# Fitting an antibody to a surface of mixed charge

A surface that mixes acidic and basic side chains poses a chemical problem: a binder must strip water from those charges and replace it, yet a charge that complements one residue may repel its neighbor. The target here was a DUF4783 domain-containing protein from an unclassified Labrenzia, possibly just one domain of it.

Target sequence: MKKVLLLGFLICMTWSSPTLACTVNGKDWAGAVNGVLEAFKNGKYQDVKEIIKENIRVENGQEFQKLVSDLEEYEPDGFDKCRIFMREERPPIVEKLIFQFMGTDGNGIFVYLLVVDGGREFKSGIQILRVSTDIEDILKIWSNS

Starting antibody Fv: VH: QVQLQESGAEVMKPGASVKISCKATGYTFTKHFMEWVKQRPGHGLEWIGEISPKLGETYYNEKFKGKATFTADTSSNTAYMQLSSLTSEDSAVYYCARRSKRDTYWGQGTTLTVSS VL: DIELTQSPATLSVTPGDSVSLSCRASQSIFSSLHWYQQKSHESPRLLIKYASESMSGIPSRFSGSGSGTDFTLSINSVETEDFGMYFCQQTHSDEHTFGGGTKLEIK

This is the structural model for those sequences.
Amino acid sequence: MKKVLLLGFLICMTWSSPTLACTVNGKDWAGAVNGVLEAFKNGKYQDVKEIIKENIRVENGQEFQKLVSDLEEYEPDGFDKCRIFMREERPPIVEKLIFQFMGTDGNGIFVYLLVVDGGREFKSGIQILRVSTDIEDILKIWSNS
Amino acid sequence: QVQLQESGAEVMKPGASVKISCKATGYTFTKHFMEWVKQRPGHGLEWIGEISPKLGETYYNEKFKGKATFTADTSSNTAYMQLSSLTSEDSAVYYCARRSKRDTYWGQGTTLTVSS
Amino acid sequence: DIELTQSPATLSVTPGDSVSLSCRASQSIFSSLHWYQQKSHESPRLLIKYASESMSGIPSRFSGSGSGTDFTLSINSVETEDFGMYFCQQTHSDEHTFGGGTKLEIK
């Protein structure tokens, strides 16, 4: 893996840290995010659809099913290990998160979630979900969000 | 069918070390975590930890760090757990278990007795 | 780490009774909770995975429910073969902890 990708990791986590649940707390949207993380950990990729069913891009339905099919083939039992790779709060309403997942085969993915706190007027939720085995793909999306 | 065959019972003295084996058959050894579990008489099950046989990566219950060490030999499809600096508290039955989202299979258990 | 508290510690019943065994987590584990049965001198046997999904070959009198922090294993009309220990286990965190167990014994 390229050294640049690992440098960001050193700020947020240690390699030998105790077992930590890959969860977020203290926000209205945390339940949805934690539900998505649990789905990836358990290989229950179709459950993500119900969590993000108010997806703002309706035409992405076929892309979501392709993602599910690809994940089922890549890691059918799920990704047992998960860490927060990068997190940025953009107050008052946006949070960007990248999670790193690892399976027993050494198969890994990065999952980018852009989350909006809708306040009183709008529902809080996940607005962007992107998955790649290549962190550079995710960082491009991160930069353009 | 999936079978996990553990090594035989051990009687050890305090301060010694022991290595328990778990030979796997009936599945692709490198595709699943191998877990280790301790059961003392009159006590419940304690998760010791697990190993990824493909990567050699290990995850331990904090209580057992420094006590247990996992290894795996992919050429023989065998997982190992070494217990060091044995005390009477280490007397227990030790299980290996293969975990997946579809099922979990258990070895028959290895009884370890630590006595002077 | 995540603690699982099982209650009661012992449940004494007559065959034919219906019972409920409780497992409570110290924090939300969603549905990543599994139930095992262990009879005397045997290895544990997985009964229920992910809180409510029965394993193949498990009698229909066993069922699981719950999510978050509160989970229940129900046994309708206990049979003599059901006596033994029952353990819950969580796999939400990297440390896959077990509860302390509930002993189901004949009254």

Residues are numbered sequentially along each chain. Binder residues are labeled heavy or light, and all others belong to the target. Every structure and binding effect below was computed, and none was measured. Each variant was compared with the parent sequence, the best design up to that point.

## The light chain and the helical face

The first variant combined light F30W and light D94S. In CDR-L1, light F30 had rested against helix residues N34 and E38, while light D94 in CDR-L3 had formed a salt bridge with K81. Predicted affinity fell. The tryptophan additionally reached G35, but the serine only grazed K81, so the extra surface may not have repaid the lost ion pair.

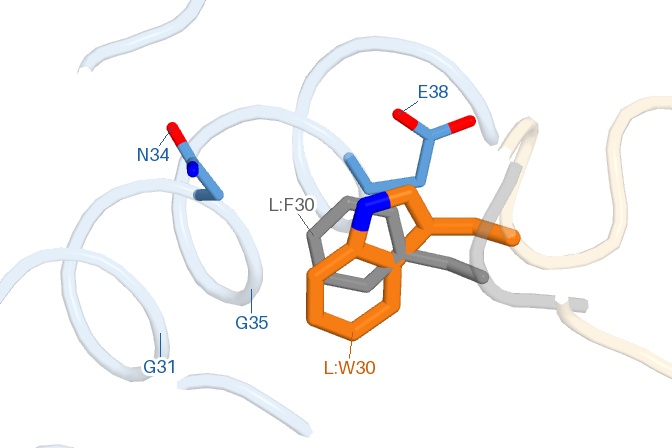
Light F30W near target G31, N34, G35 and E38, with the old side chain gray, the new one orange and target residues blue. The close-ups each come from a single predicted structure, whose polar contacts are dashed; the text counts only contacts that most of the models share.

Light I29V shortened a CDR-L1 side chain that scarcely met E38. Predicted affinity held about level, and the parent sequence stayed. Valine was equally peripheral, although the heavy R102 salt bridge to D77 disappeared elsewhere.

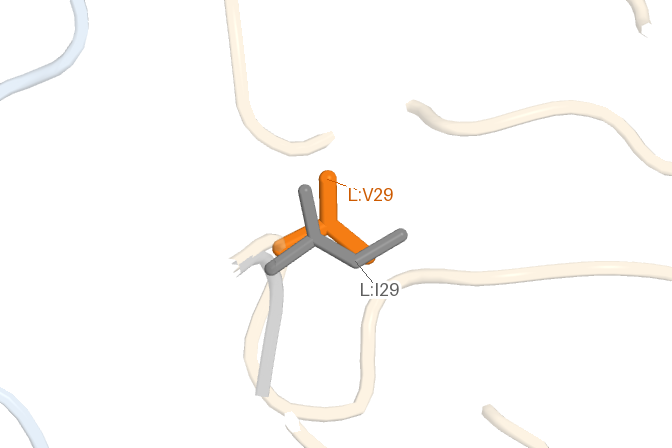
Light I29V, with no target residue near enough to draw.

Light H92Y came with light D94T. The histidine had lain against E38 and hydrogen-bonded to it, while its backbone bonded to K41; the aspartate had paired with K81. By the model, this variant was far less likely to bind, and no reliable complex emerged. Tyrosine may have been too large for the histidine's niche, but the loss of the aspartate's charge could also have contributed.

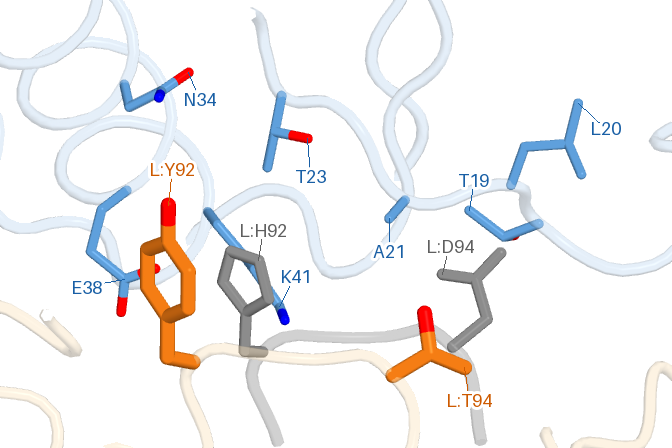
Light H92Y and D94T with target T19, L20, A21, T23, N34, E38 and K41.

Light F30Y and light Y50E altered the ring against N34 and E38 and the CDR-L2 ring against N42 and K44. Predicted affinity was essentially unchanged, and neither edit was kept. The new tyrosine preserved the phenylalanine's contacts, whereas glutamate only brushed N42. Unless the effects canceled, the ring at light 50 was dispensable.

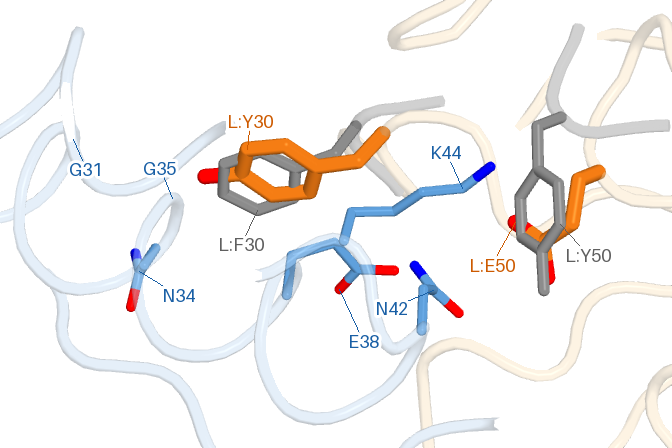
Light F30Y and Y50E beside target G31, N34, G35, E38, N42 and K44.

## Around the D80–K81 strand

Heavy F33G removed the CDR-H1 ring that covered D80, K81 and T104. Predicted affinity fell sharply, and the model could not place the antibody with confidence. Glycine probably left a cavity at the center of the interface and may also have loosened the loop.

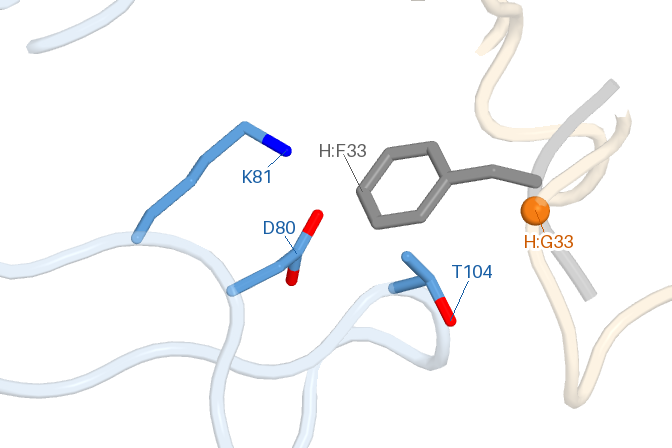
Heavy F33G at target D80, K81 and T104.

Heavy R99N removed a CDR-H3 salt bridge to D80, and the accompanying light H96Y replaced a CDR-L3 histidine that hardly reached D80. The variant was much less likely to bind, by the model. With no dependable structure, the cause remained unclear: either edit, or both, could have disturbed this region.

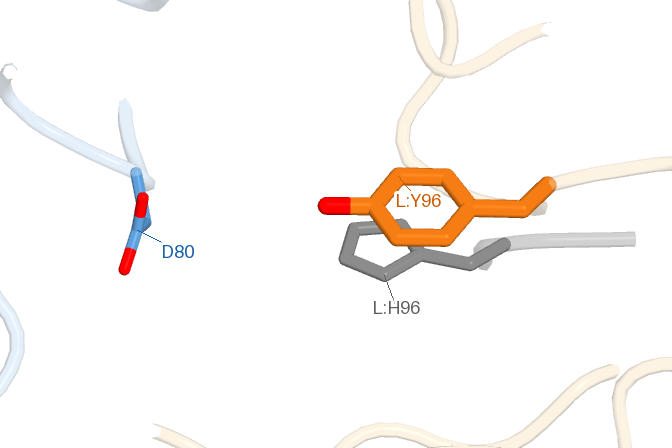
Light H96Y near target D80.

Heavy Y59W enlarged a CDR-H2 ring that lay on K81, while light S93I replaced a CDR-L3 serine in marginal contact with K41. Predicted affinity rose, and both edits entered the parent sequence. Tryptophan retained K81 and reached W15 and M102, whereas isoleucine remained marginal. Burial of more nonpolar surface by the indole was a plausible explanation, though this variant did not separate the edits.

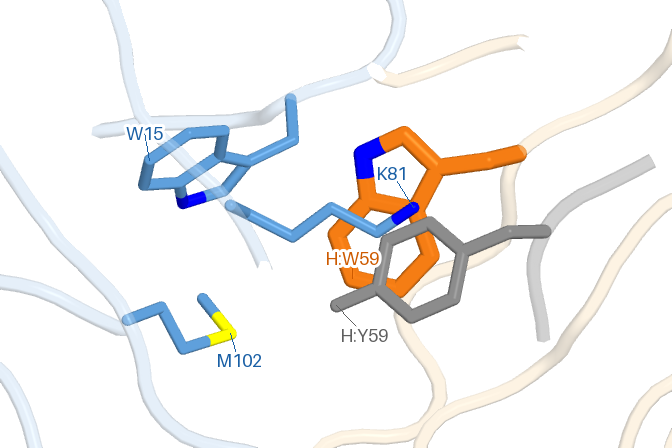
Heavy Y59W among target W15, K81 and M102.

## The interface rim and the heavy-chain loops

Light I29V was tried on this new parent sequence, where the isoleucine still only skimmed E38. Predicted affinity hardly moved, and the edit was set aside. Valine made the same faint contact, suggesting that the missing methyl group mattered little.

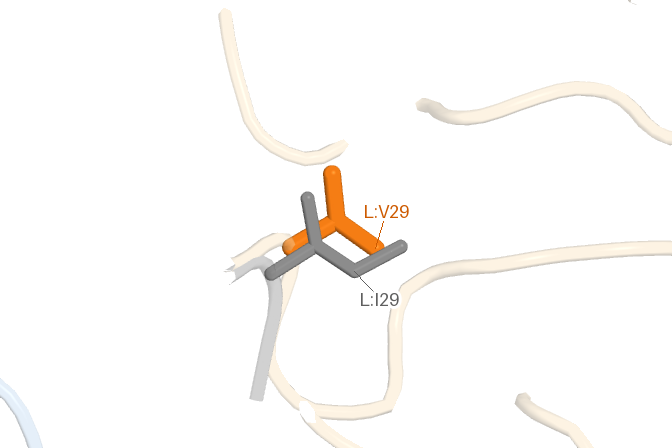
Light I29V, with no target residue within drawing range.

Heavy W59D put a small acid in place of the indole that touched W15, K81 and M102. A steep fall in predicted affinity followed, with no trustworthy binding arrangement. Aspartate might in principle have paired with K81, but it could not cover tryptophan and methionine, and burying its charge there would probably have been costly.

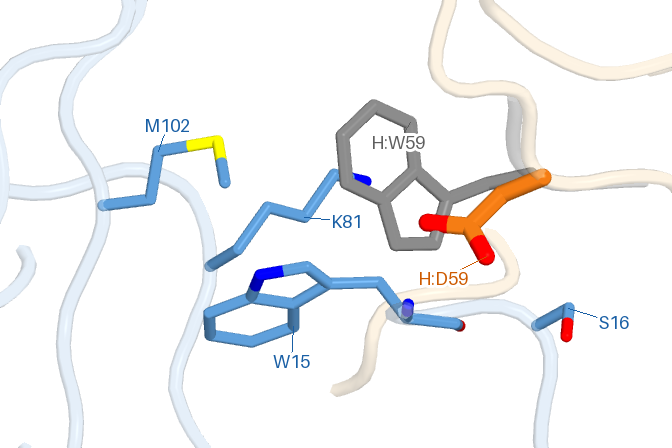
Heavy W59D, laid onto the earlier design's pose, with target W15, S16, K81 and M102.

The next variant paired heavy R102P, which removed a CDR-H3 salt bridge to D77, with light I29V at the fringe of E38. By the model, it was more likely to bind, and both edits were carried forward. Proline made no consistent target contact and valine stayed peripheral, but salt bridges appeared from heavy K101 to D80 and from light D94 to K81. Because the valine alone had been neutral on the same parent sequence, proline was the likelier cause, perhaps by restraining the loop in a useful shape.

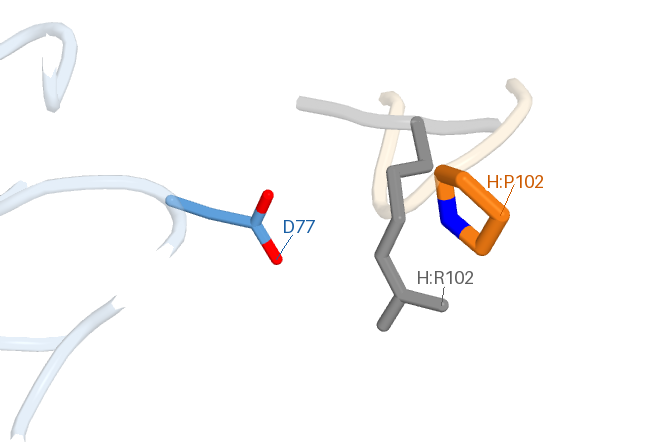
Heavy R102P near target D77.

Heavy H32Y changed a CDR-H1 residue lightly touching T104. Alongside it, heavy W59Y replaced the indole, which now hydrogen-bonded to the W15 backbone and lay against K81 and M102. Predicted affinity fell a long way. Heavy Y32 only grazed D77 and T104, heavy Y59 kept just K81, and heavy F33 lost D80. Gains elsewhere, including a salt bridge from heavy K31 to D105, did not compensate. The result fitted a preference for tryptophan at heavy 59, although heavy H32Y may have shared responsibility.

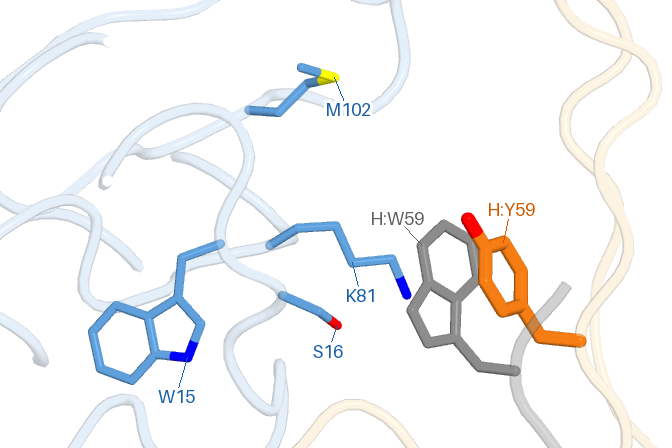
Heavy W59Y with target W15, S16, K81 and M102.

Heavy E50P removed a CDR-H2 salt bridge to K81, while light Y50W enlarged the ring on N42 and K44. The model found this variant far less likely to bind and settled on no convincing complex. Proline may have distorted the antibody's strand as well as deleting a charge, but crowding by the tryptophan could not be excluded.

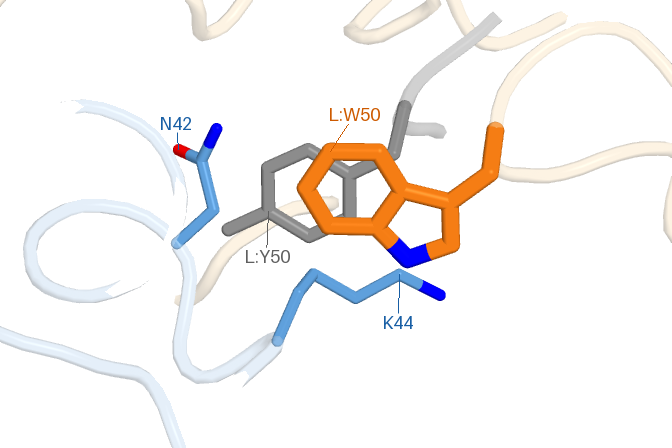
Light Y50W beside target N42 and K44.

Heavy K54R and heavy L55E altered neighbors in CDR-H2, where lysine had hydrogen-bonded to the D105 backbone and leucine had leaned on M102. Predicted affinity fell. Arginine kept the bond and added contact with G106, and glutamate still met M102, but light D94 lost its salt bridge to K81. That loss, or placing a carboxylate against nonpolar methionine, may have been responsible.

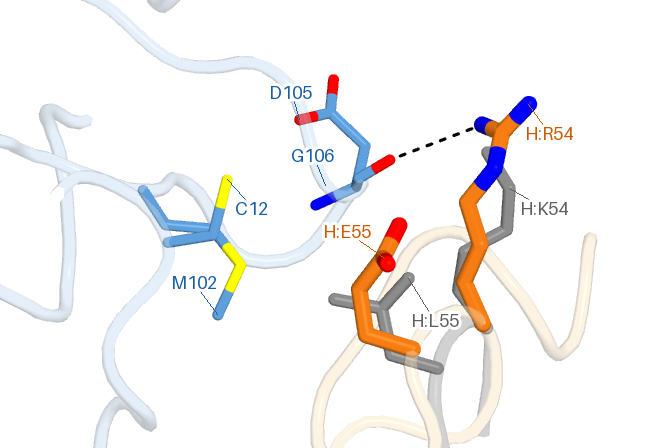
Heavy K54R and L55E near target C12, M102, D105 and G106.

Heavy R99D reversed the charge of the arginine that paired with D80. Predicted affinity rose, and the variant became the parent sequence. Aspartate settled against T104, heavy P102 met D77, and heavy W59 gained packing against W15. However, heavy K54 lost its backbone bond to D105, heavy K101 lost its salt bridge to D80, and heavy E50 lay close to the like-charged D80. These contacts did not fully explain the gain, though a shorter side chain may have let the loops seat differently. The arginine's salt bridge was evidently dispensable here, so its loss need not have explained the earlier result with heavy R99N and light H96Y.

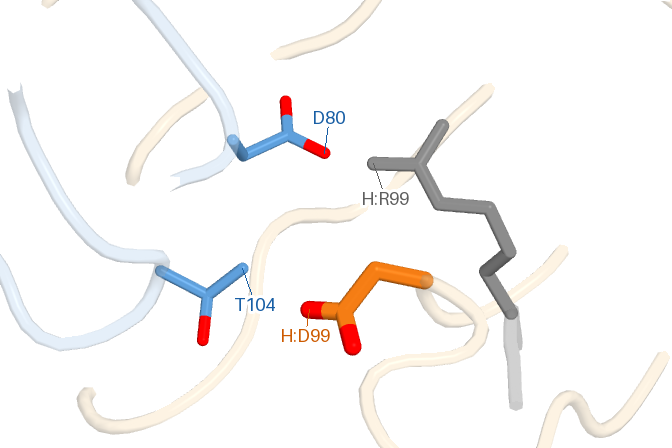
Heavy R99D with target D80 and T104.

## What the target wants from a binder

The best design carried heavy Y59W, R99D and R102P with light I29V and S93I. Its interface was modeled with confidence, and it was far more likely to bind than the starting antibody, by the model.

Final sequence: VH: QVQLQESGAEVMKPGASVKISCKATGYTFTKHFMEWVKQRPGHGLEWIGEISPKLGETWYNEKFKGKATFTADTSSNTAYMQLSSLTSEDSAVYYCARDSKPDTYWGQGTTLTVSS VL: DIELTQSPATLSVTPGDSVSLSCRASQSVFSSLHWYQQKSHESPRLLIKYASESMSGIPSRFSGSGSGTDFTLSINSVETEDFGMYFCQQTHIDEHTFGGGTKLEIK

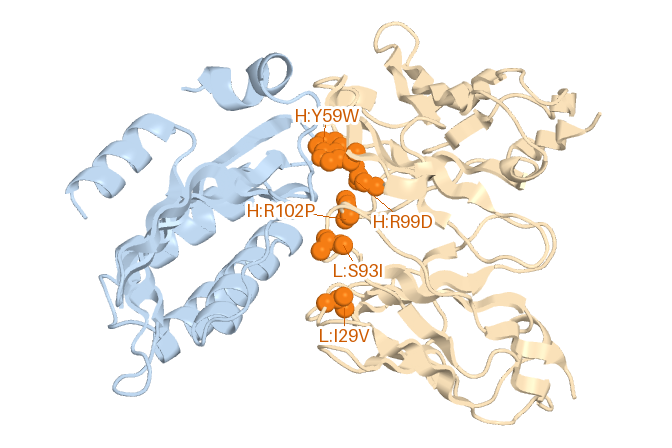
The whole final complex, with the target pale blue, the binder pale orange and side chains that differ from the start as orange spheres.

The predictions favored aromatic cover in the heavy chain: phenylalanine at heavy 33 over D80, K81 and T104, and tryptophan at heavy 59 across W15, K81 and M102. Glycine at the former and aspartate at the latter were the clearest things to avoid. In CDR-H3, they favored aspartate at heavy 99 and proline at heavy 102 over the original arginines, with heavy K101 bonding to the backbones of K41 and D77.

Other preferences were less certain, resting on paired edits or contacts alone. They included an acid at heavy 50 for K81, leucine at heavy 55 against M102, and hydrogen-bonding side chains at light 32 and 92 for E38. Light 29 tolerated either isoleucine or valine, and light 30 appeared to accept either phenylalanine or tyrosine. Overall, the predictions favored well-fitted rings and selected polar contacts over matching every target charge with its opposite.